Engineer: The target is a CHRD domain-containing protein from Bacteroidota: MGQITYKYFSMKSKAHLLLAASFFLCTLIACDKDDDDDKVNNNIITKTGLAVTGAQEVPVKTSPASGTLDVSYDKSTKMLSFTVVYQSLTAAPSGAHIHGPAAKGANAGIKYDFFAIFPKTQAGTFSDKVLVDGIKLKEDSLLAGFYYVNIHTSTNPGGEIRGQIEW

The starting design is a 72-residue minibinder: NNAALDAADDEELEKFMLLMAKPRRRLKRIVERLFGGRLRAFLLELIDPIFNYIMRQHQEYIEARKERRRQQ

This is the structural model for those sequences.
Amino acid sequence: MGQITYKYFSMKSKAHLLLAASFFLCTLIACDKDDDDDKVNNNIITKTGLAVTGAQEVPVKTSPASGTLDVSYDKSTKMLSFTVVYQSLTAAPSGAHIHGPAAKGANAGIKYDFFAIFPKTQAGTFSDKVLVDGIKLKEDSLLAGFYYVNIHTSTNPGGEIRGQIEW
Amino acid sequence: NNAALDAADDEELEKFMLLMAKPRRRLKRIVERLFGGRLRAFLLELIDPIFNYIMRQHQEYIEARKERRRQQ
């Protein structure tokens, strides 16, 4: 059976990349003073025009659908506000969620399900607010860009279009 | 108690990802300060893929651990 050989080759390749990343990381830590403090600036962080696309899905989805995601986070209330504008879904939505924690290129479980109130049309606009409660949605992970929005359809049950929530 | 072990595994993964986010941000700042023009843009484009790959490898390790536990 080739599983032991595959695991050995896969681990060796990953170890090579991890060694390169570790060296890079070590030089960063040794040379860098942390003078970046987001707490100094303001209580509300906003990002507009984030893309929502099939290209961000894992695996990538070739879809005519597209959208934009606007996000705002109020650190004083712990409220995340978001607006999704989308069009040209291949079928009616079958799910709409916030997932995390995951970086781009990885999947994670549902942390907020807004499908019940989400439009059931192939194009639309939707806005909602959700508490960053430290349990389902965690502030550090949110600010690090480890949550994403996606829309599921019957033709793409794992998700048709995805947009990372990033600042 | 698989649920409790799964939750601990998920917490370990998230802590690892947060550990990686800080040096990722610092490296971007260093590149922005030391380089300009097209070289800056090129180097900045390399940073996220490398860190995302590292974090994805750890996630795969965590998920494999969960799966082996379920098969016991």

How does it sit?

Analyst: Every structure and outcome here is a prediction, with no affinity measurements behind it. On binder helix 1, Met17, Leu18 and Ala21 gather around target Phe146, joined by Met55 from helix 2. Binder Glu14 forms a salt bridge with target Lys138 and a hydrogen bond with Ser141. Binder Arg24 and Gln59 hydrogen-bond to the target backbone at Ala144 and Asn107, respectively, while binder Arg26 and Arg29 pair with an acidic target loop.

Engineer: What does Arg25→Lys + Gln59→Ser do to binding?

Analyst: Decline, as predicted against the starting baseline. The design has no reliable pose. Arg25 only grazed target Asp36, whereas Gln59 bonded to the backbone of target Asn107, which serine may be too short to reach.

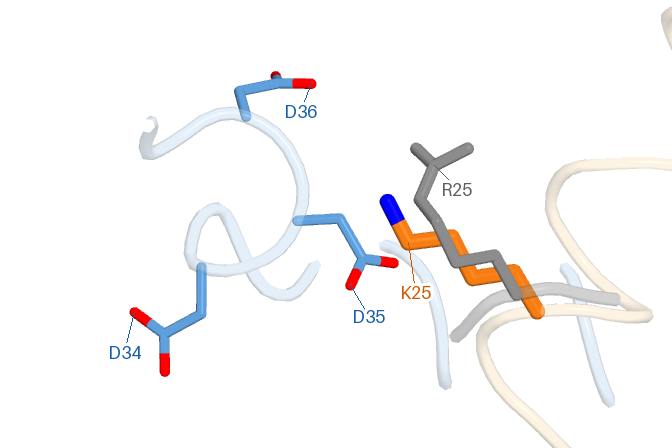
Arg25→Lys near target Asp34, Asp35 and Asp36, with the old side chain gray, the new one orange and target residues blue. Dashes in these pictures mark polar contacts in a single prediction; the text counts only contacts that most of the models share.

Engineer: Is Met17→Trp + Leu27→Phe favourable or unfavourable?

Analyst: Strongly unfavourable in the prediction. No convincing pose emerges. Flexible Met17 fitted against target Pro101, Ala102 and Phe146, where a rigid indole may be too bulky. Leu27 had no stable contact, though its substitution could also matter.

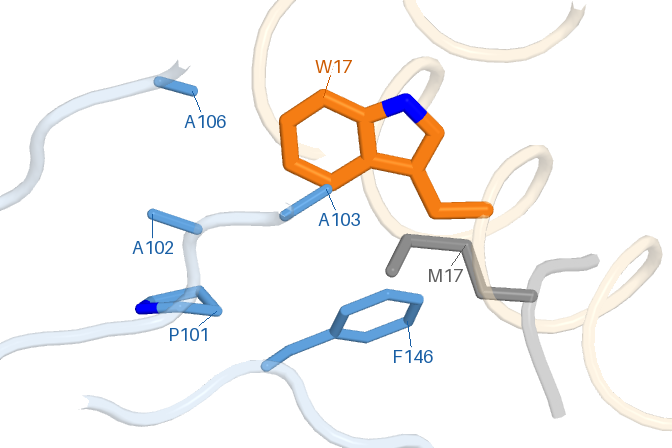
Met17→Trp beside target Pro101, Ala102 and Phe146.

Engineer: Is Pro23→Met + Gln59→Phe a stronger or weaker binder than the baseline?

Analyst: Much weaker, as modelled. Its placement is uncertain. Pro23 merely brushed target Leu25, but replacing proline may alter the helix, and phenylalanine cannot make Gln59's side-chain hydrogen bond.

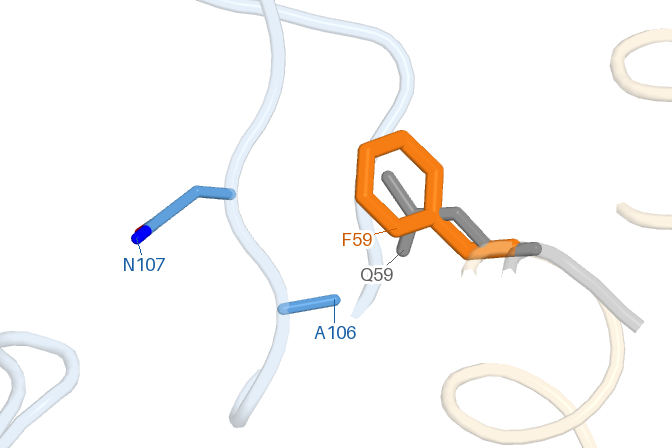
Gln59→Phe, laid onto the baseline pose, near target Ala106 and Asn107.

Engineer: True or false: Lys22→Arg + Leu39→Ile would outperform the baseline.

Analyst: True, it is predicted to, and it becomes the baseline. The pose shifts: Lys22 grazed target Asp34, Arg22 grazes Asp32, and binder Arg26 stops packing against Asp34. Position 39, on helix 2, has no steady contact either way. Arginine suits an acidic loop, but such light contact hardly explains the gain.

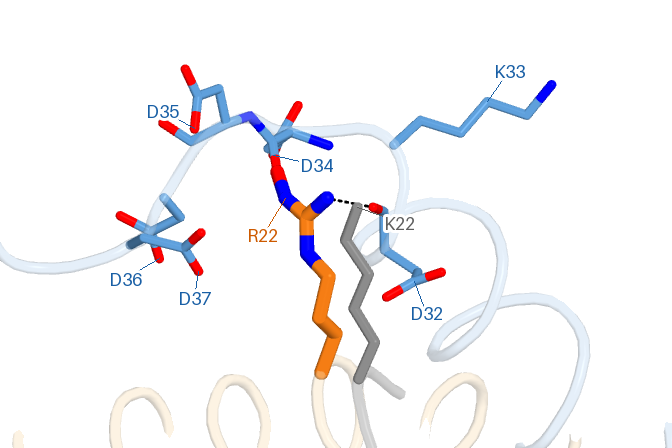
Lys22→Arg beside the target loop from Asp32 to Asp37.

Engineer: Is Ala7→Glu + Glu11→Asp predicted to be the better binder?

Analyst: Yes, predicted better, so both substitutions carry forward. The pose moves, but neither helix 1 position holds a target contact before or after, leaving the gain unexplained.

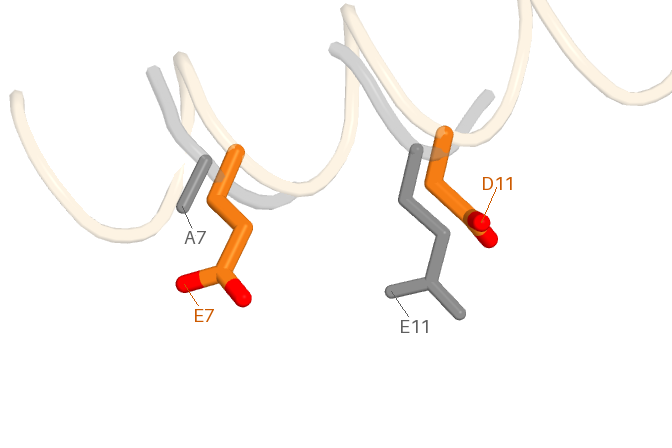
Ala7→Glu and Glu11→Asp, with no target residue close enough to draw.

Engineer: What is the verdict on Pro23→Tyr + Gln59→Leu?

Analyst: Decline, and a large predicted one. The binder finds no dependable pose. Pro23 had no steady contact in this baseline, and leucine lacks Gln59's amide for bonding to target Asn107. All these replacements of Gln59 fare worse, suggesting the bond matters, though none comes alone.

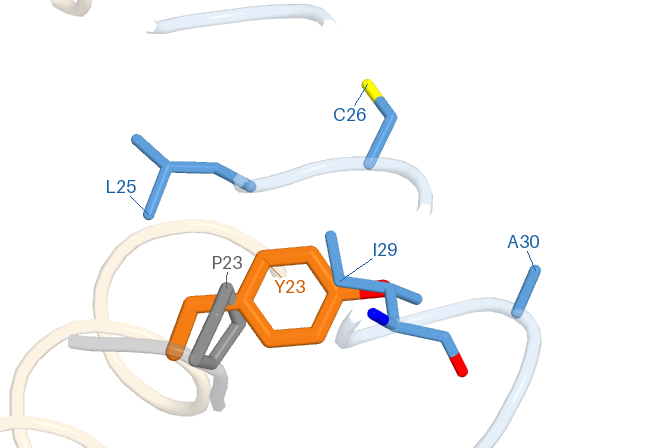
Pro23→Tyr, laid onto the baseline pose, near target Leu25, Cys26, Ile29 and Ala30.

Engineer: Does Arg29→Asn + Met55→Leu help or hurt?

Analyst: It is predicted to hurt badly. No trustworthy pose remains. Arg29 had no steady partner in this baseline, while Met55 lay against target Phe146. Branched leucine may fit that ring less well than the longer, pliable methionine.

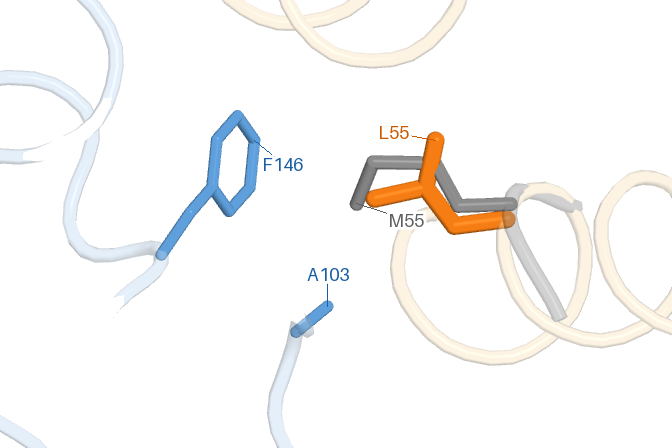
Met55→Leu, laid onto the baseline pose, near target Ala103 and Phe146.

Engineer: Stronger or weaker with Arg22→Tyr + Met55→Val?

Analyst: Far weaker, by prediction. Tyr22 loses arginine's light touch on target Asp32, and Val55, probably too short, misses Phe146. In the shifted pose, binder Arg26 also loses its salt bridge to Asp32. A new hydrogen bond from binder Asn52 to the backbone of target Lys104 evidently does not compensate.

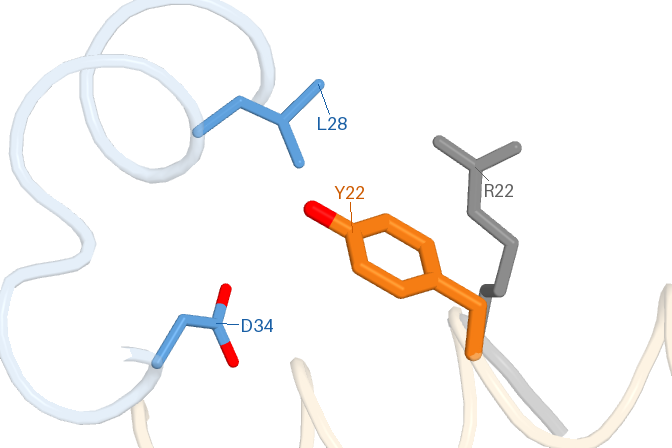
Arg22→Tyr near target Leu28 and Asp34, with the old binder laid onto the new pose.

Engineer: True or false: Arg22→Lys + Arg24→Tyr would beat the baseline.

Analyst: False, it is expected to fall far short. Lys22 loses the touch on target Asp32, and Tyr24 trades the backbone bond at target Ala144 for packing against Phe23. The binder shifts, its Pro23 meeting target Thr27 and its Phe51 displacing Met55 as a partner of Phe146. The new packing seems a poor exchange.

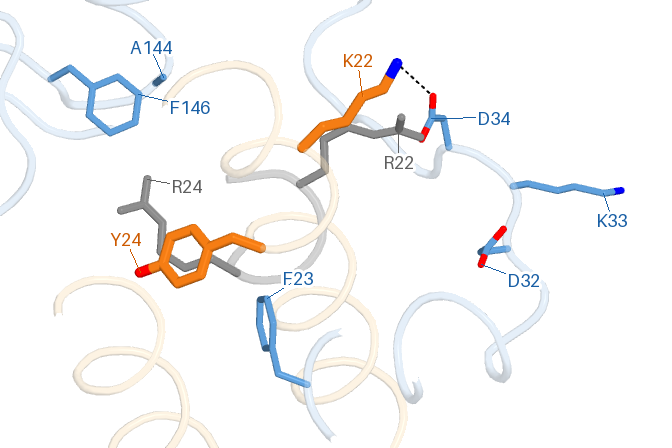
Arg24→Tyr and Arg22→Lys, with target Phe23, Asp32, Ala144 and Phe146.

Engineer: Does Leu18→Ile + Arg24→Ile come out as the better binder?

Analyst: No, predicted much worse. Ile18 keeps leucine's contacts with target Asp140 and Phe146 and adds Ser141, but nonpolar Ile24 cannot bond to Ala144. The pose shifts and binder Met55 again leaves Phe146, despite gains such as a salt bridge from binder Asp11 to target Lys138. Arg24 may help hold the binder in register.

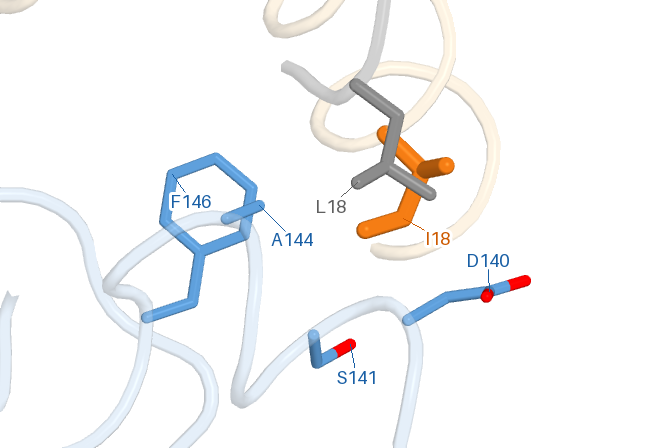
Leu18→Ile beside target Asp140, Ser141, Ala144 and Phe146.

Engineer: What follows from Pro49→Arg + Ile62→Met?

Analyst: Improvement, in the prediction, making this the baseline. Neither helix 2 position has a steady target contact before or after, and binder Arg26 loses its bridge to target Asp32 as the pose shifts. Removing a proline may steady the helix, but the contacts offer no explanation.

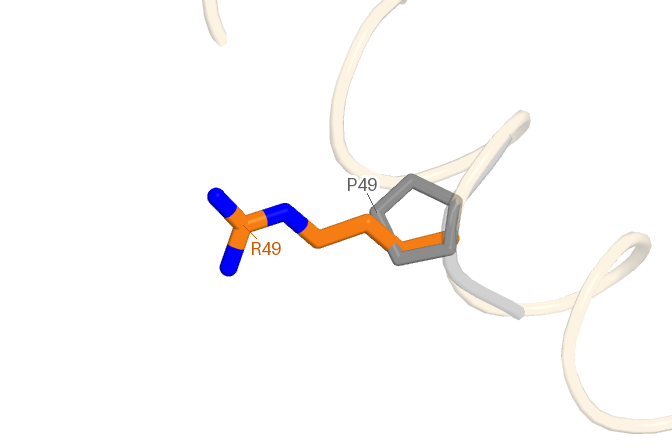
Pro49→Arg, with the old binder laid onto the new pose and no target residue close enough to draw.

Engineer: Is Arg25→Leu + Phe51→Val favourable or unfavourable?

Analyst: Predicted to be very unfavourable. Neither original residue had a steady target contact. Leu25 now skims target Asp35, Val51 makes no contact, and the shifted pose even restores binder Arg26's bridge to Asp32. The cause is unclear; losing positive charge near the acidic loop or packing within the binder could contribute.

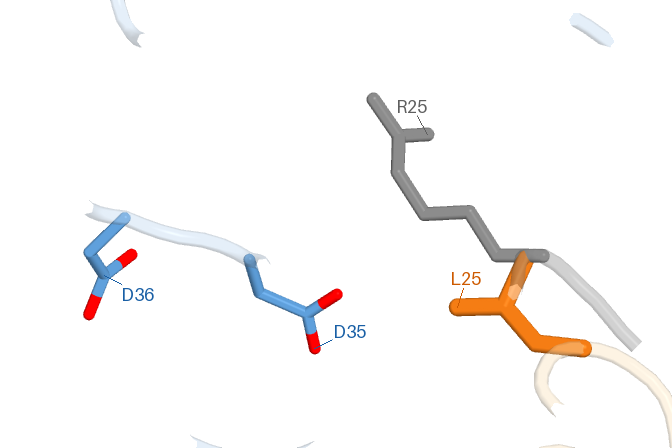
Arg25→Leu near target Asp35 and Asp36.

Engineer: Would Glu14→Tyr + Glu60→Tyr bind more strongly or more weakly?

Analyst: Much more weakly, as computed. The design cannot be placed reliably. Glu60 had no steady partner, but Glu14 packed against target Pro101, paired with Lys138 and bonded to Ser141. A bulky, neutral ring cannot keep that salt bridge.

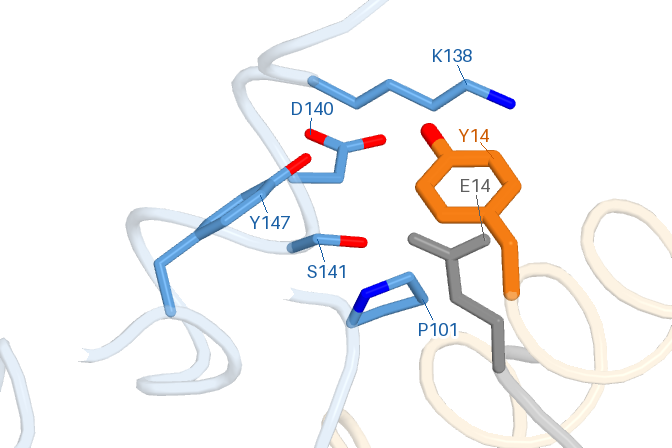
Glu14→Tyr among target Pro101, Lys138, Asp140, Ser141 and Tyr147.

Engineer: True or false: Glu14→Asp + Pro23→Ile would outperform the baseline.

Analyst: False, it is predicted to underperform by a wide margin. Asp14 keeps the salt bridge and hydrogen bond but no longer packs against target Lys138, and position 23 remains without steady contact. The pose shifts, adding bridges from binder Asp10 and Asp11 to target Lys111 and Lys138 but breaking binder Arg24's bond to Ala144. Either the shorter acid or the lost proline could be responsible.

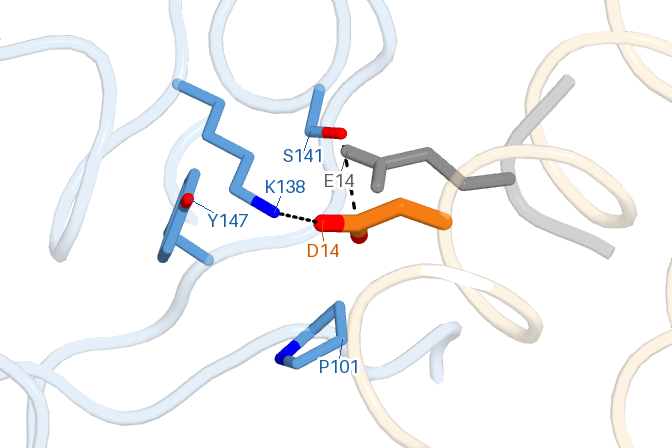
Glu14→Asp beside target Pro101, Lys138, Ser141 and Tyr147.

Engineer: Is Arg29→Asn + Glu60→Arg predicted to bind better?

Analyst: No, predicted comparable, so the baseline stays. The pose shifts and Asn29 gives up the salt bridge that Arg29 makes with target Asp36 in this baseline. Position 60 has no steady contact either way. The bridge looks dispensable, which casts suspicion on Met55→Leu in the earlier pairing, although the baseline differed.

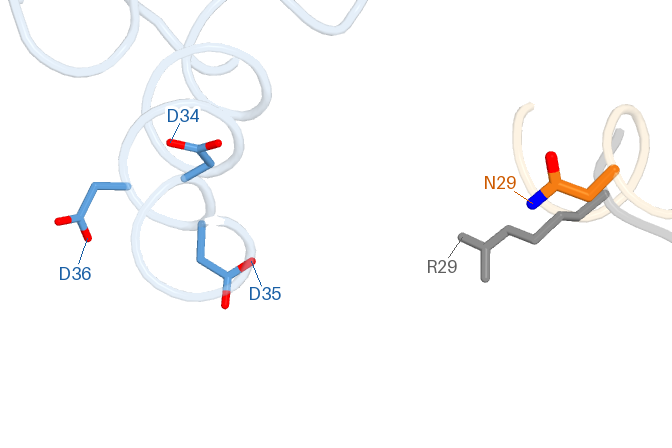
Arg29→Asn near target Asp34, Asp35 and Asp36.

Engineer: And, Arg29→Glu + Asn52→Lys?

Analyst: Decline, a steep one by prediction. No credible pose is found. Glutamate replaces the partner of target Asp36 with a like charge, while Asn52, which brushed target Ala103 and Lys104, turns positive near that lysine. Repulsion at either site could explain why this fares worse than the design with neutral Asn29.

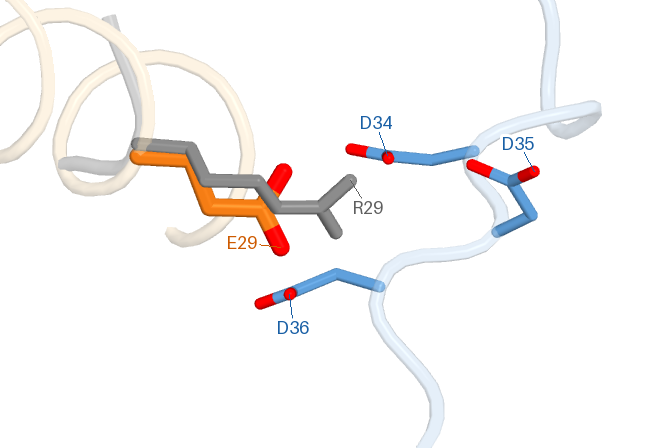
Arg29→Glu, laid onto the baseline pose, near target Asp34, Asp35 and Asp36.

Engineer: Which design is best overall?

Analyst: The one carrying Ala7→Glu + Glu11→Asp + Lys22→Arg + Leu39→Ile + Pro49→Arg + Ile62→Met: NNAALDEADDDELEKFMLLMARPRRRLKRIVERLFGGRIRAFLLELIDRIFNYIMRQHQEYMEARKERRRQQ

It is predicted to bind far better than the start, with a confidently modelled interface. Of the substituted residues, only Arg22 packs against the target, at Asp32.

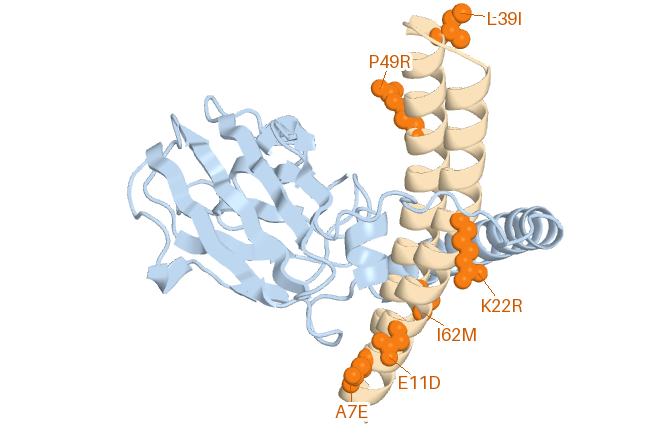
The final complex, with the target pale blue, the binder pale orange and side chains that differ from the start as orange spheres.

Engineer: So what does this target want from a binder?

Analyst: The predictions favor nonpolar side chains around target Phe146: binder Met17, Leu18, Ala21 and Met55. Around them, they favor a full-length acid at binder position 14 for target Lys138 and Ser141, and long hydrogen-bond donors, Arg24 and Gln59, for the target backbone at Ala144 and Asn107. Near the acidic loop, the preferred binder residues are arginine at 22 and a positive or neutral polar one at 29.

Designs fare worse with a bulky ring at binder position 14 or 17, a branched residue at 55, replacements for Pro23, Arg24 or Gln59, or like charges facing the target. Since substitutions come in pairs, each of those lessons is an inference. The predicted gains all leave the central contacts intact and change residues at the edge of the interface or away from it.